# Varying a minibinder against UPF0738 protein BA_1211

The target was UPF0738 protein BA_1211/GBAA_1211/BAS1118.

Target sequence: MQNKIQVKSVEKRENALIFCAENSEIEVKGLSARNHVLVDSDNLSFLYILENESSFIYVSIPHTCWEAMNNDVVMFVRVNDIEMELEGLKEEVEYLVENIEGNANYGEELVTAVEKVFL

Starting binder sequence: RNYSDKDSEMAVDVDDIIFPVYPIDGGMYIYDGNELVVAKEANFDIDTHERARELAREWLARQ

This is the structural model for those sequences.
């Protein structure tokens, strides 16, 4: 069963970033932001966790969209014409960058991509 | 609130299904949501990420 929402682009507003995802059959109504991010080294992506009482859904933010995160603004995902705030995304990514720097466990390509954009 | 005892920092992607992974000393733990689907004890001398992907794929093949 698919559990990933794929971000394809970023839209910049004056005081917000919108990560624009392709349409999905995943029911997003009732999901809440979890303030937690995982690293997907295979796709050079960060995965922001959304959840409800029974499932976890992952918003995949590929490295091509990371540079926008260096702005200190509110961040949202938009999927199926629904926008949801990704509370704490920047803070979680900053924490992960610290753990990834110089850490071969994340894979050389992921480490290189992180260092290029954030360090 | 519905995570395992430890927060994961890694995940693997198998056929667009995300599996959180905890690669810790003495084991590798792979989850599907709150459910522990793989627990493996090993000292790996290979890429932990690649091995996690193999284990998740094997679990999916049994479903």
């Amino acid at each position: 069963m698919q559990n990933k929402i794929q971000v394809k682009s970023v839209e910049k507003r004056e005081n917000a970033l919108i990560f624009c995802a392709e349409n999905s059959e995943i029911e997003v109504k009732g999901l809440s932001a979890r303030n937690h991010v995982l690293v997907d080294s295979d796709n050079l992506s960060f995965l922001y966790i959304l959840e409800n009482e029974s499932s976890f859904i992952y918003v995949s933010i590929p490295h091509t969209c990371w540079e926008a995160m260096n702005n200190d603004v509110v961040m949202f995902v938009r999927v199926n014409d629904i926008e949801m705030e990704l509370e704490g995304l920047k803070e979680e990514v900053e924490y992960l960058v610290e753990n990834i720097e110089g850490n071969a466990n994340y894979g050389e390509e992921l480490v290189t991509a992180v260092e290029k954009v954030f360090l | 609130r519905n995570y395992s005892d430890k927060d994961s920092e890694m995940a693997v992607d198998v056929d667009d299904i995300i599996f959180p992974v905890y690669p810790i000393d003495g084991g590798m733990y792979i989850y599907d949501g709150n459910e522990l689907v793989v627990a493996k004890e090993a000292n790996f001398d290979i890429d932990t990420h690649e091995r996690a992907r193999e284990l998740a794929r094997e679990w999916l093949a049994r479903q």

All structures and outcomes described here were predicted by computer, and none was tested in the laboratory.

## Step 1: Positions 9 and 34

The binder received lysine in place of Glu9 and arginine in place of Asn34. Glu9, in the first strand, had paired backbones with target Val39, touched Leu96 and hydrogen-bonded to Asn99 and Tyr106. Asn34, in a loop, had rested against target Phe56.

Predicted affinity rose sharply, making this the best design so far. In a shifted pose, Lys9 kept the backbone pairing, lay along target Leu38, Tyr95 and Leu96, and formed a salt bridge with Glu92. Lysine's hydrocarbon stem and positive tip probably suited this hydrophobic patch bordered by an acid. Binder Arg34 stayed against target Phe56, adding a salt bridge to Glu51 and hydrogen bonds to the Asn52 and Glu53 backbones. Neither edit could be credited alone.

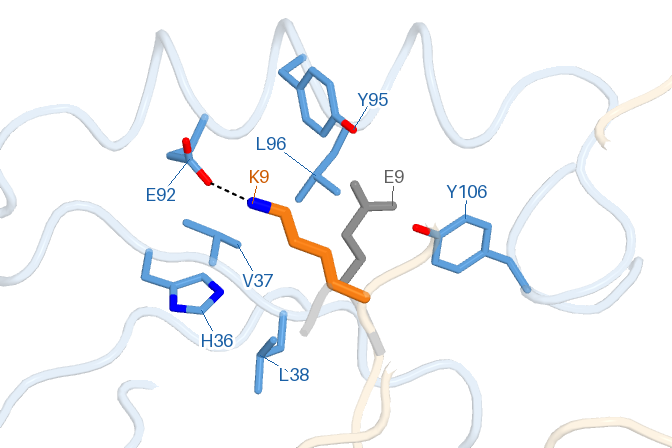
Lysine (orange) in place of binder Glu9 (gray), with target residues in blue, including Leu38, Glu92, Tyr95 and Leu96. The close-ups each come from a single predicted structure, whose polar contacts are dashed; the discussion ignores those that don't recur across predictions.

## Step 2: Positions 6 and 9

This step put arginine in place of both Lys6 and Lys9. From its loop, Lys6 had hydrogen-bonded to the backbones of target Glu98 and Glu101, while Lys9 had crossed the hydrophobic patch to Glu92.

Predicted affinity held steady, and neither edit was kept. Arg6 added contacts with target Asn99 and Tyr106, and Arg9 preserved the patch contacts and salt bridge. One long, positive side chain apparently stood in for another.

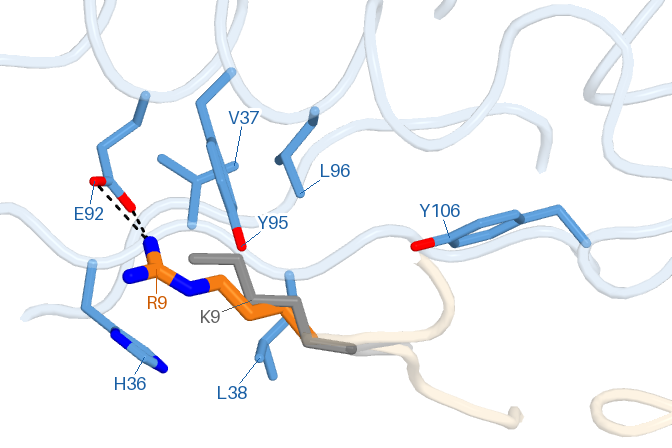
Arginine in place of binder Lys9, with target His36, Leu38, Glu92 and Tyr95.

## Step 3: Positions 16 and 34

The binder's loops took leucine in place of Asp16 and glycine in place of Arg34. Asp16 had only grazed target Met1, whereas Arg34 had engaged target Glu51, Asn52, Glu53 and Phe56.

The pair was predicted to be harmful and was dropped. Leu16 met target Gln2 and paired backbones with Asn3, but Gly34 retained only a faint contact with Phe56. Uncovering that aromatic ring or loosening the loop may have been costly, though the edits were not separated.

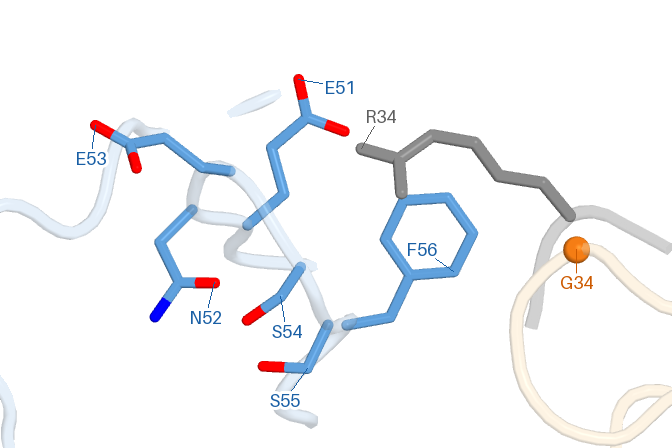
Glycine in place of binder Arg34, beside the target stretch from Glu51 to Phe56.

## Step 4: Positions 8 and 34

Next came isoleucine in place of Ser8 and lysine in place of binder Arg34. Ser8, in the first strand, had hydrogen-bonded to target Asn103 and Asn105 and touched Tyr106. Arg34 had bridged to target Glu51 and leaned on Phe56.

Predicted affinity decreased, so the best design so far stood. Lys34 reproduced arginine's main contacts, while Ile8 touched target Asn105 and Tyr106 without serine's hydrogen bonds. Losing the hydroxyl seemed the likelier cause, although the paired edit left this uncertain.

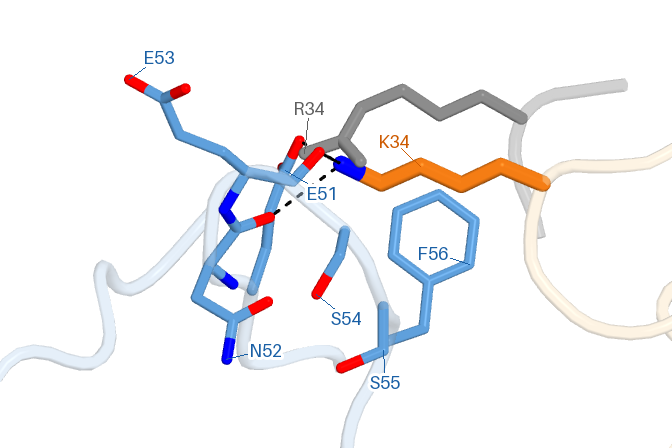
Lysine in place of binder Arg34, with target Glu51, Ser54, Ser55 and Phe56.

## Step 5: Position 48

The only edit was proline in place of Thr48, a residue of the binder's helix that had touched and hydrogen-bonded to target Asn105.

Predicted affinity increased, and Pro48 was carried forward. It still lay against Asn105 but lacked the hydrogen bond, so the contacts did not explain the gain. Proline often fits near the beginning of a helix and may have steadied the backbone here.

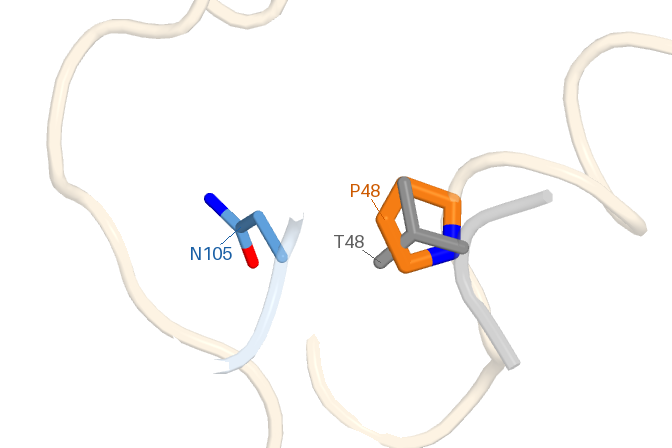
Proline in place of binder Thr48, next to target Asn105.

## Step 6: Position 9

This variant had isoleucine in place of Lys9. Besides making backbone hydrogen bonds, the lysine had contacted target Tyr95 and Leu96 and paired its charge with Glu92.

Predicted affinity fell steeply, and lysine stayed. Ile9 kept the pairing with target Val39 and touched Leu96 and Tyr106, but lost Glu92 and Tyr95. The pose shifted, with binder His49 leaving target Ser41 and binder Arg1 picking up Glu92. A short, branched, uncharged side chain probably could not replace lysine's reach and charge.

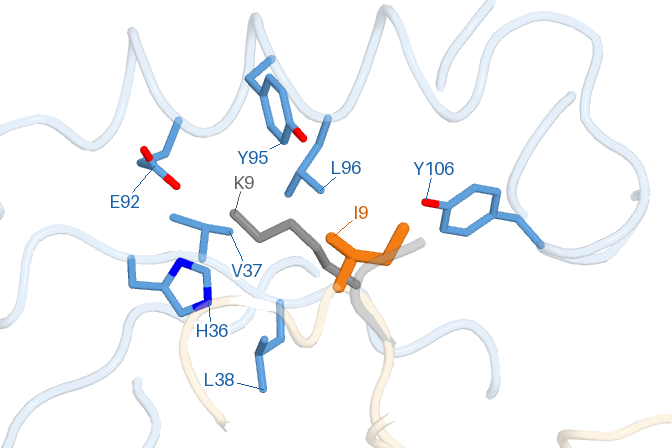
Isoleucine in place of binder Lys9, with target Glu92, Tyr95, Leu96 and Tyr106.

## Step 7: Position 4

Aspartate went in place of Ser4, a binder loop residue whose backbone had hydrogen-bonded to target Asn105.

The edit was predicted to be very harmful and was discarded. Asp4 had no lasting contact with the target, and binder Met10 lost touch with target Tyr106. The loop may have lost an anchor, though these modest changes hardly accounted for so large a fall.

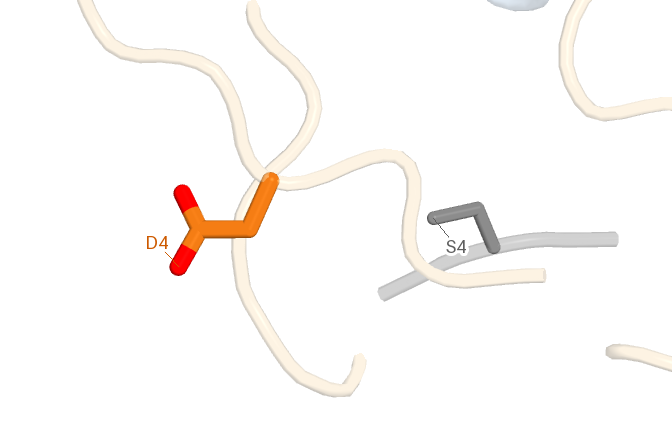
Aspartate in place of binder Ser4, with the earlier binder overlaid on the new pose and no target residue near enough to show.

## Step 8: Positions 1 and 23

The edits were glutamine in place of Arg1 and isoleucine in place of Pro23. Arg1, at the binder's tip, had brushed target Ala104, and Pro23, in the second strand, had made no consistent target contact.

Predicted affinity rose, and both edits joined the best design so far. Gln1 had no stable partner, and Ile23 only skimmed target Asn105. Elsewhere, Lys9 gained contacts with target Val37 and Leu38, and binder Arg34 approached the like charge of the target's own Arg34. The benefit may have been indirect, since isoleucine suits a strand better than proline, but neither edit was tested alone.

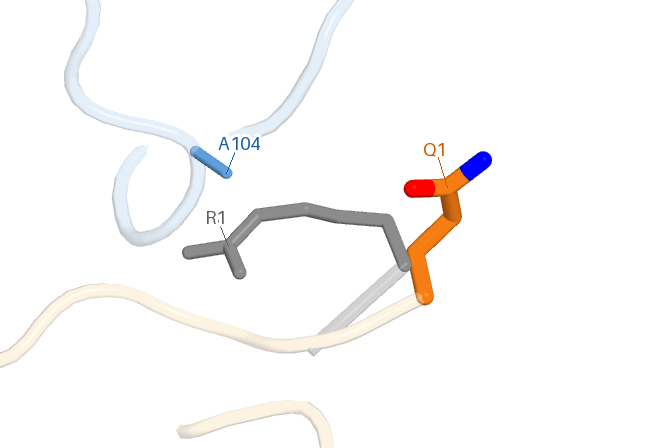
Glutamine in place of binder Arg1, with target Ala104.

## Step 9: Positions 9 and 13

The first strand received arginine in place of Lys9 and isoleucine in place of Asp13. Lys9 had spanned the target patch from His36 to Glu92, while Asp13 had lacked a regular partner.

Together they were predicted to be harmless but no help, and were not adopted. Arg9 kept the salt bridge and hydrogen-bonded to target His36, and Ile13 reached Met1. Touching the end of the target chain seemingly added little.

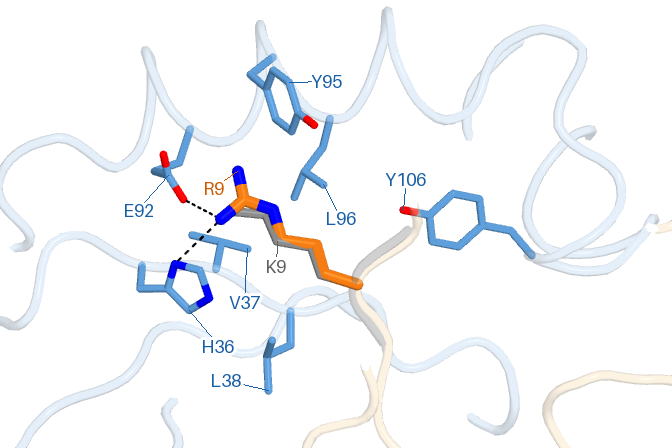
Arginine in place of binder Lys9, with target His36, Glu92, Tyr95 and Leu96.

## Step 10: Position 7

Isoleucine was tried in place of Asp7, a binder loop residue that had bonded through its backbone to target Asn99.

Predicted affinity fell, and aspartate remained. Ile7 kept that bond, but neighbouring contacts changed. Binder Tyr3, Ser4 and Lys6 lost target Ala104, Asn105 and Asn103, respectively, while Lys6 gained Glu98 and Asn99. A branched, hydrophobic residue probably favored a loop shape that fitted less well.

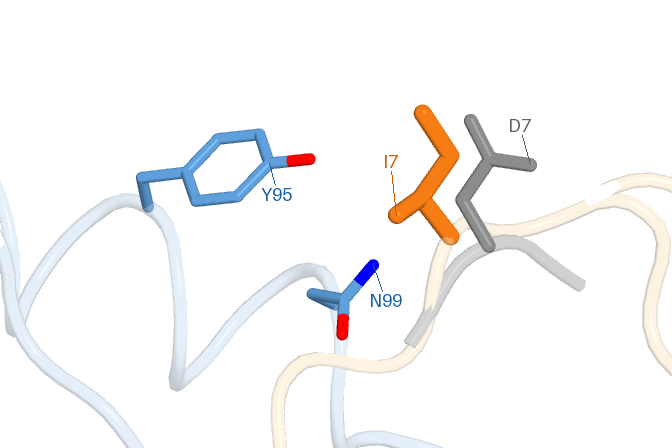
Isoleucine in place of binder Asp7, with target Tyr95 and Asn99.

## Step 11: Position 20

The second strand took leucine in place of Pro20, which had sat against target Leu38.

There was little change in predicted affinity, so proline was retained. Leu20 reached target Phe56 and Tyr58 as well as Leu38. The contacts did not reveal why this wider hydrophobic coverage brought no gain.

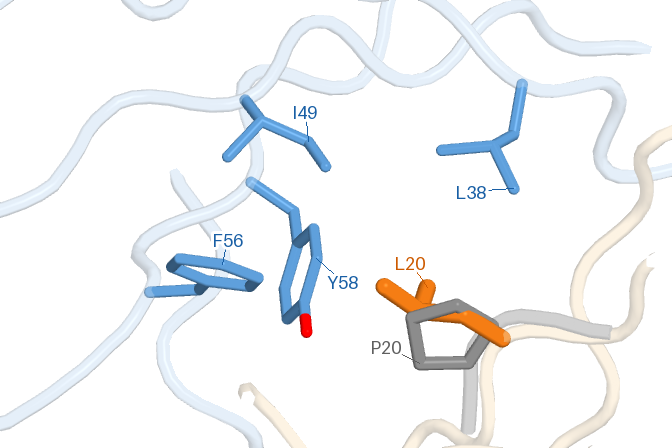
Leucine in place of binder Pro20, with target Leu38, Ile49, Phe56 and Tyr58.

## Step 12: Positions 3 and 16

This step combined phenylalanine in place of Tyr3 with leucine in place of Asp16, both in binder loops. Tyr3 had touched target Ala104. Asp16 had by now settled against target Met1 and Gln2, hydrogen-bonding to the Met1 backbone.

Predicted affinity stayed level, and the pair was set aside. Phe3 still touched Ala104, whereas Leu16 scarcely reached Gln2. Both the tyrosine hydroxyl and the aspartate's hydrogen bond appeared dispensable.

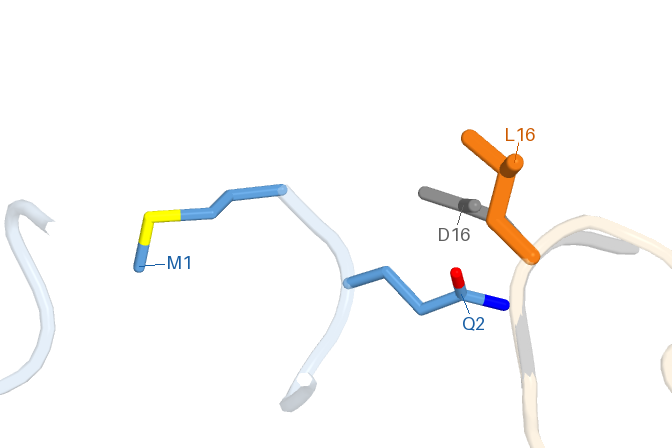
Leucine in place of binder Asp16, with target Met1 and Gln2.

## Step 13: Positions 9 and 18

Arginine in place of Lys9 was paired with valine in place of Ile18. Lys9 had occupied the patch beside target Glu92, and Ile18, in the second strand, had contacted target Lys4 and Tyr58.

The edits left predicted affinity about the same and were not kept. Arg9 maintained the salt bridge. The smaller Val18 held Tyr58 but lost Lys4, which instead bridged to binder Asp13. Contact with the aromatic ring may have been enough at position 18.

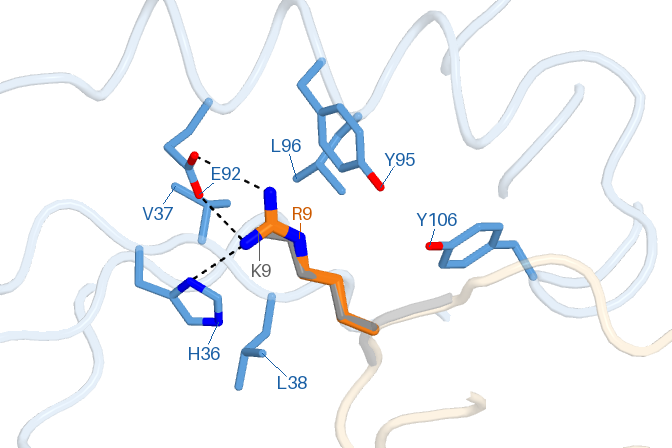
Arginine in place of binder Lys9, with target His36, Glu92, Leu96 and Tyr106.

## Step 14: Positions 7 and 34

The binder was given serine in place of Asp7 and glutamine in place of Arg34. Asp7 had made a backbone hydrogen bond to target Asn99, and Arg34 had contacted target Glu51, Asn52 and Phe56.

Predicted affinity hardly moved, leaving the best design so far unchanged. Ser7 bonded through its backbone to target Asn99 and Asn103, suggesting that a small polar residue suited the loop. Gln34 kept Phe56 and hydrogen-bonded to Glu51, so a salt bridge there seemed unnecessary.

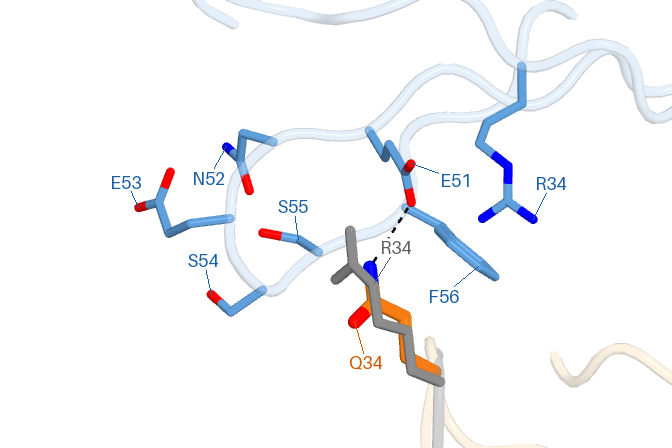
Glutamine in place of binder Arg34, with the target's Arg34, Glu51 and Phe56.

## Step 15: Positions 16 and 33

Here the binder had histidine in place of Asp16 and isoleucine in place of Gly33. Asp16 had lain against target Met1 and Gln2, and Gly33 had lightly touched target Phe56.

A large decrease in predicted affinity followed, and both edits were rejected. The binder adopted a different pose, with His16 bonding to target Ser41 and Asp42 and Ile33 just reaching His36. Glycine permits backbone turns that isoleucine resists, which might explain the rearrangement, but either edit could have been responsible.

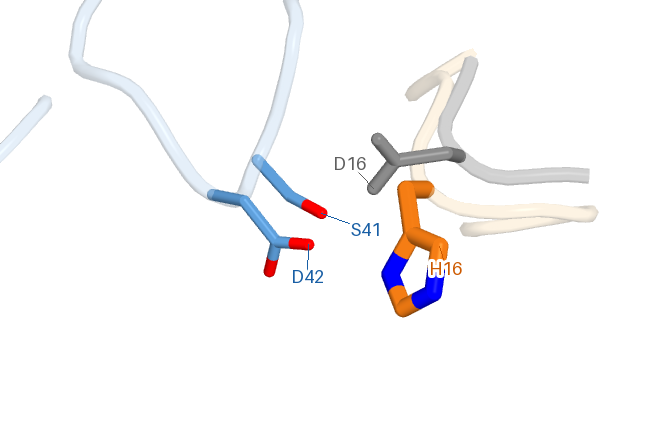
Histidine in place of binder Asp16, with target Ser41 and Asp42 and the earlier binder overlaid on the new pose.

## Step 16: Positions 9 and 34

Arginine in place of Lys9 came with glutamate in place of binder Arg34. Lys9 had bridged to target Glu92. Binder Arg34 had bridged to target Glu51 and covered Phe56, close to target Arg34.

The combination was predicted to be roughly neutral and went no further. Arg9 kept its salt bridge. Glu34 stayed on Phe56 and now paired with target Arg34 while facing the like charge of Glu51. With both charges nearby on the target, the reversal probably exchanged similar attractions and repulsions.

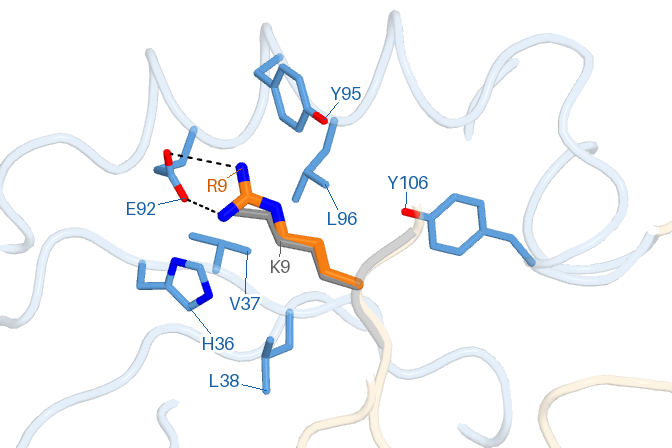
Arginine in place of binder Lys9, with target His36, Glu92, Tyr95 and Tyr106.

## Step 17: Positions 4 and 9

This variant carried aspartate in place of Ser4 and arginine in place of Lys9. The Ser4 backbone had bonded to target Asn105, and Lys9 had stretched across the patch to Glu92.

Predicted affinity was essentially unchanged, and neither edit was retained. Arg9 still reached Glu92, and Asp4 kept the Asn105 bond it had lacked in step 7. Aspartate's effect thus seemed to depend on the surrounding sequence, perhaps through whether the loop stayed seated.

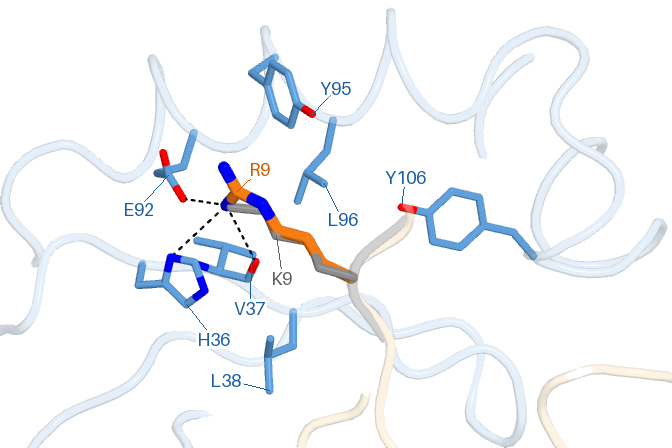
Arginine in place of binder Lys9, with target His36, Val37, Glu92 and Tyr95.

## The best design overall

The design from step 8 ranked highest, carrying Gln1, Lys9, Ile23, Arg34 and Pro48. Its predicted affinity was far above that of the start, and its interface was modelled with confidence.

Final binder sequence: QNYSDKDSKMAVDVDDIIFPVYIIDGGMYIYDGRELVVAKEANFDIDPHERARELAREWLARQ

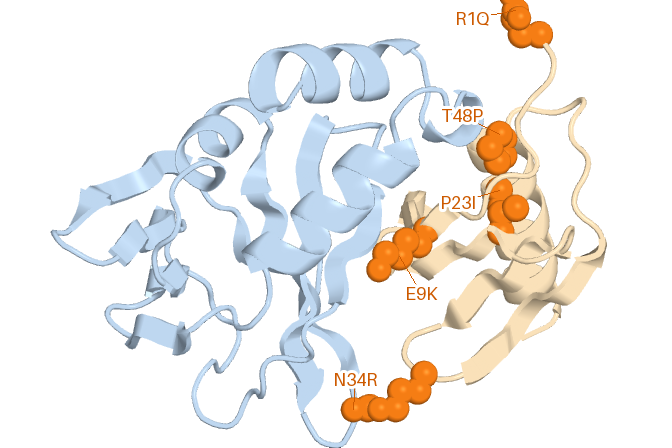
The whole final complex, with the target in pale blue, the binder in pale orange and the side chains that differ from the start as orange spheres.

## What this target wants from a binder

The predictions favored a binder strand paired with target Val39 through the backbones of positions 9 and 11. Position 9 did best with lysine or arginine, long enough to cross the hydrophobic patch and charged to meet target Glu92.

Along the target stretch from Asn99 to Tyr106, they favored a well-seated binder segment with an aromatic ring at 3, a backbone hydrogen bond from 4, a small polar residue at 7 and probably serine at 8. Hydrophobic residues at 18 and 20 covered target Tyr58 and Leu38 with some freedom in size. Binder position 34 seemed to need a side chain reaching target Phe56 more than any particular charge. In the binder's helix, proline was preferred to threonine at 48, while His49 and Arg53 held target Ser41 and Asp42. Gln1 and Ile23 were favored as a pair.

The predictions argued against isoleucine at 7 or 9, and marked aspartate at 4 as risky. On the weaker evidence of paired edits, they also disfavored isoleucine at 8, glycine at 34, and histidine at 16 combined with isoleucine at 33.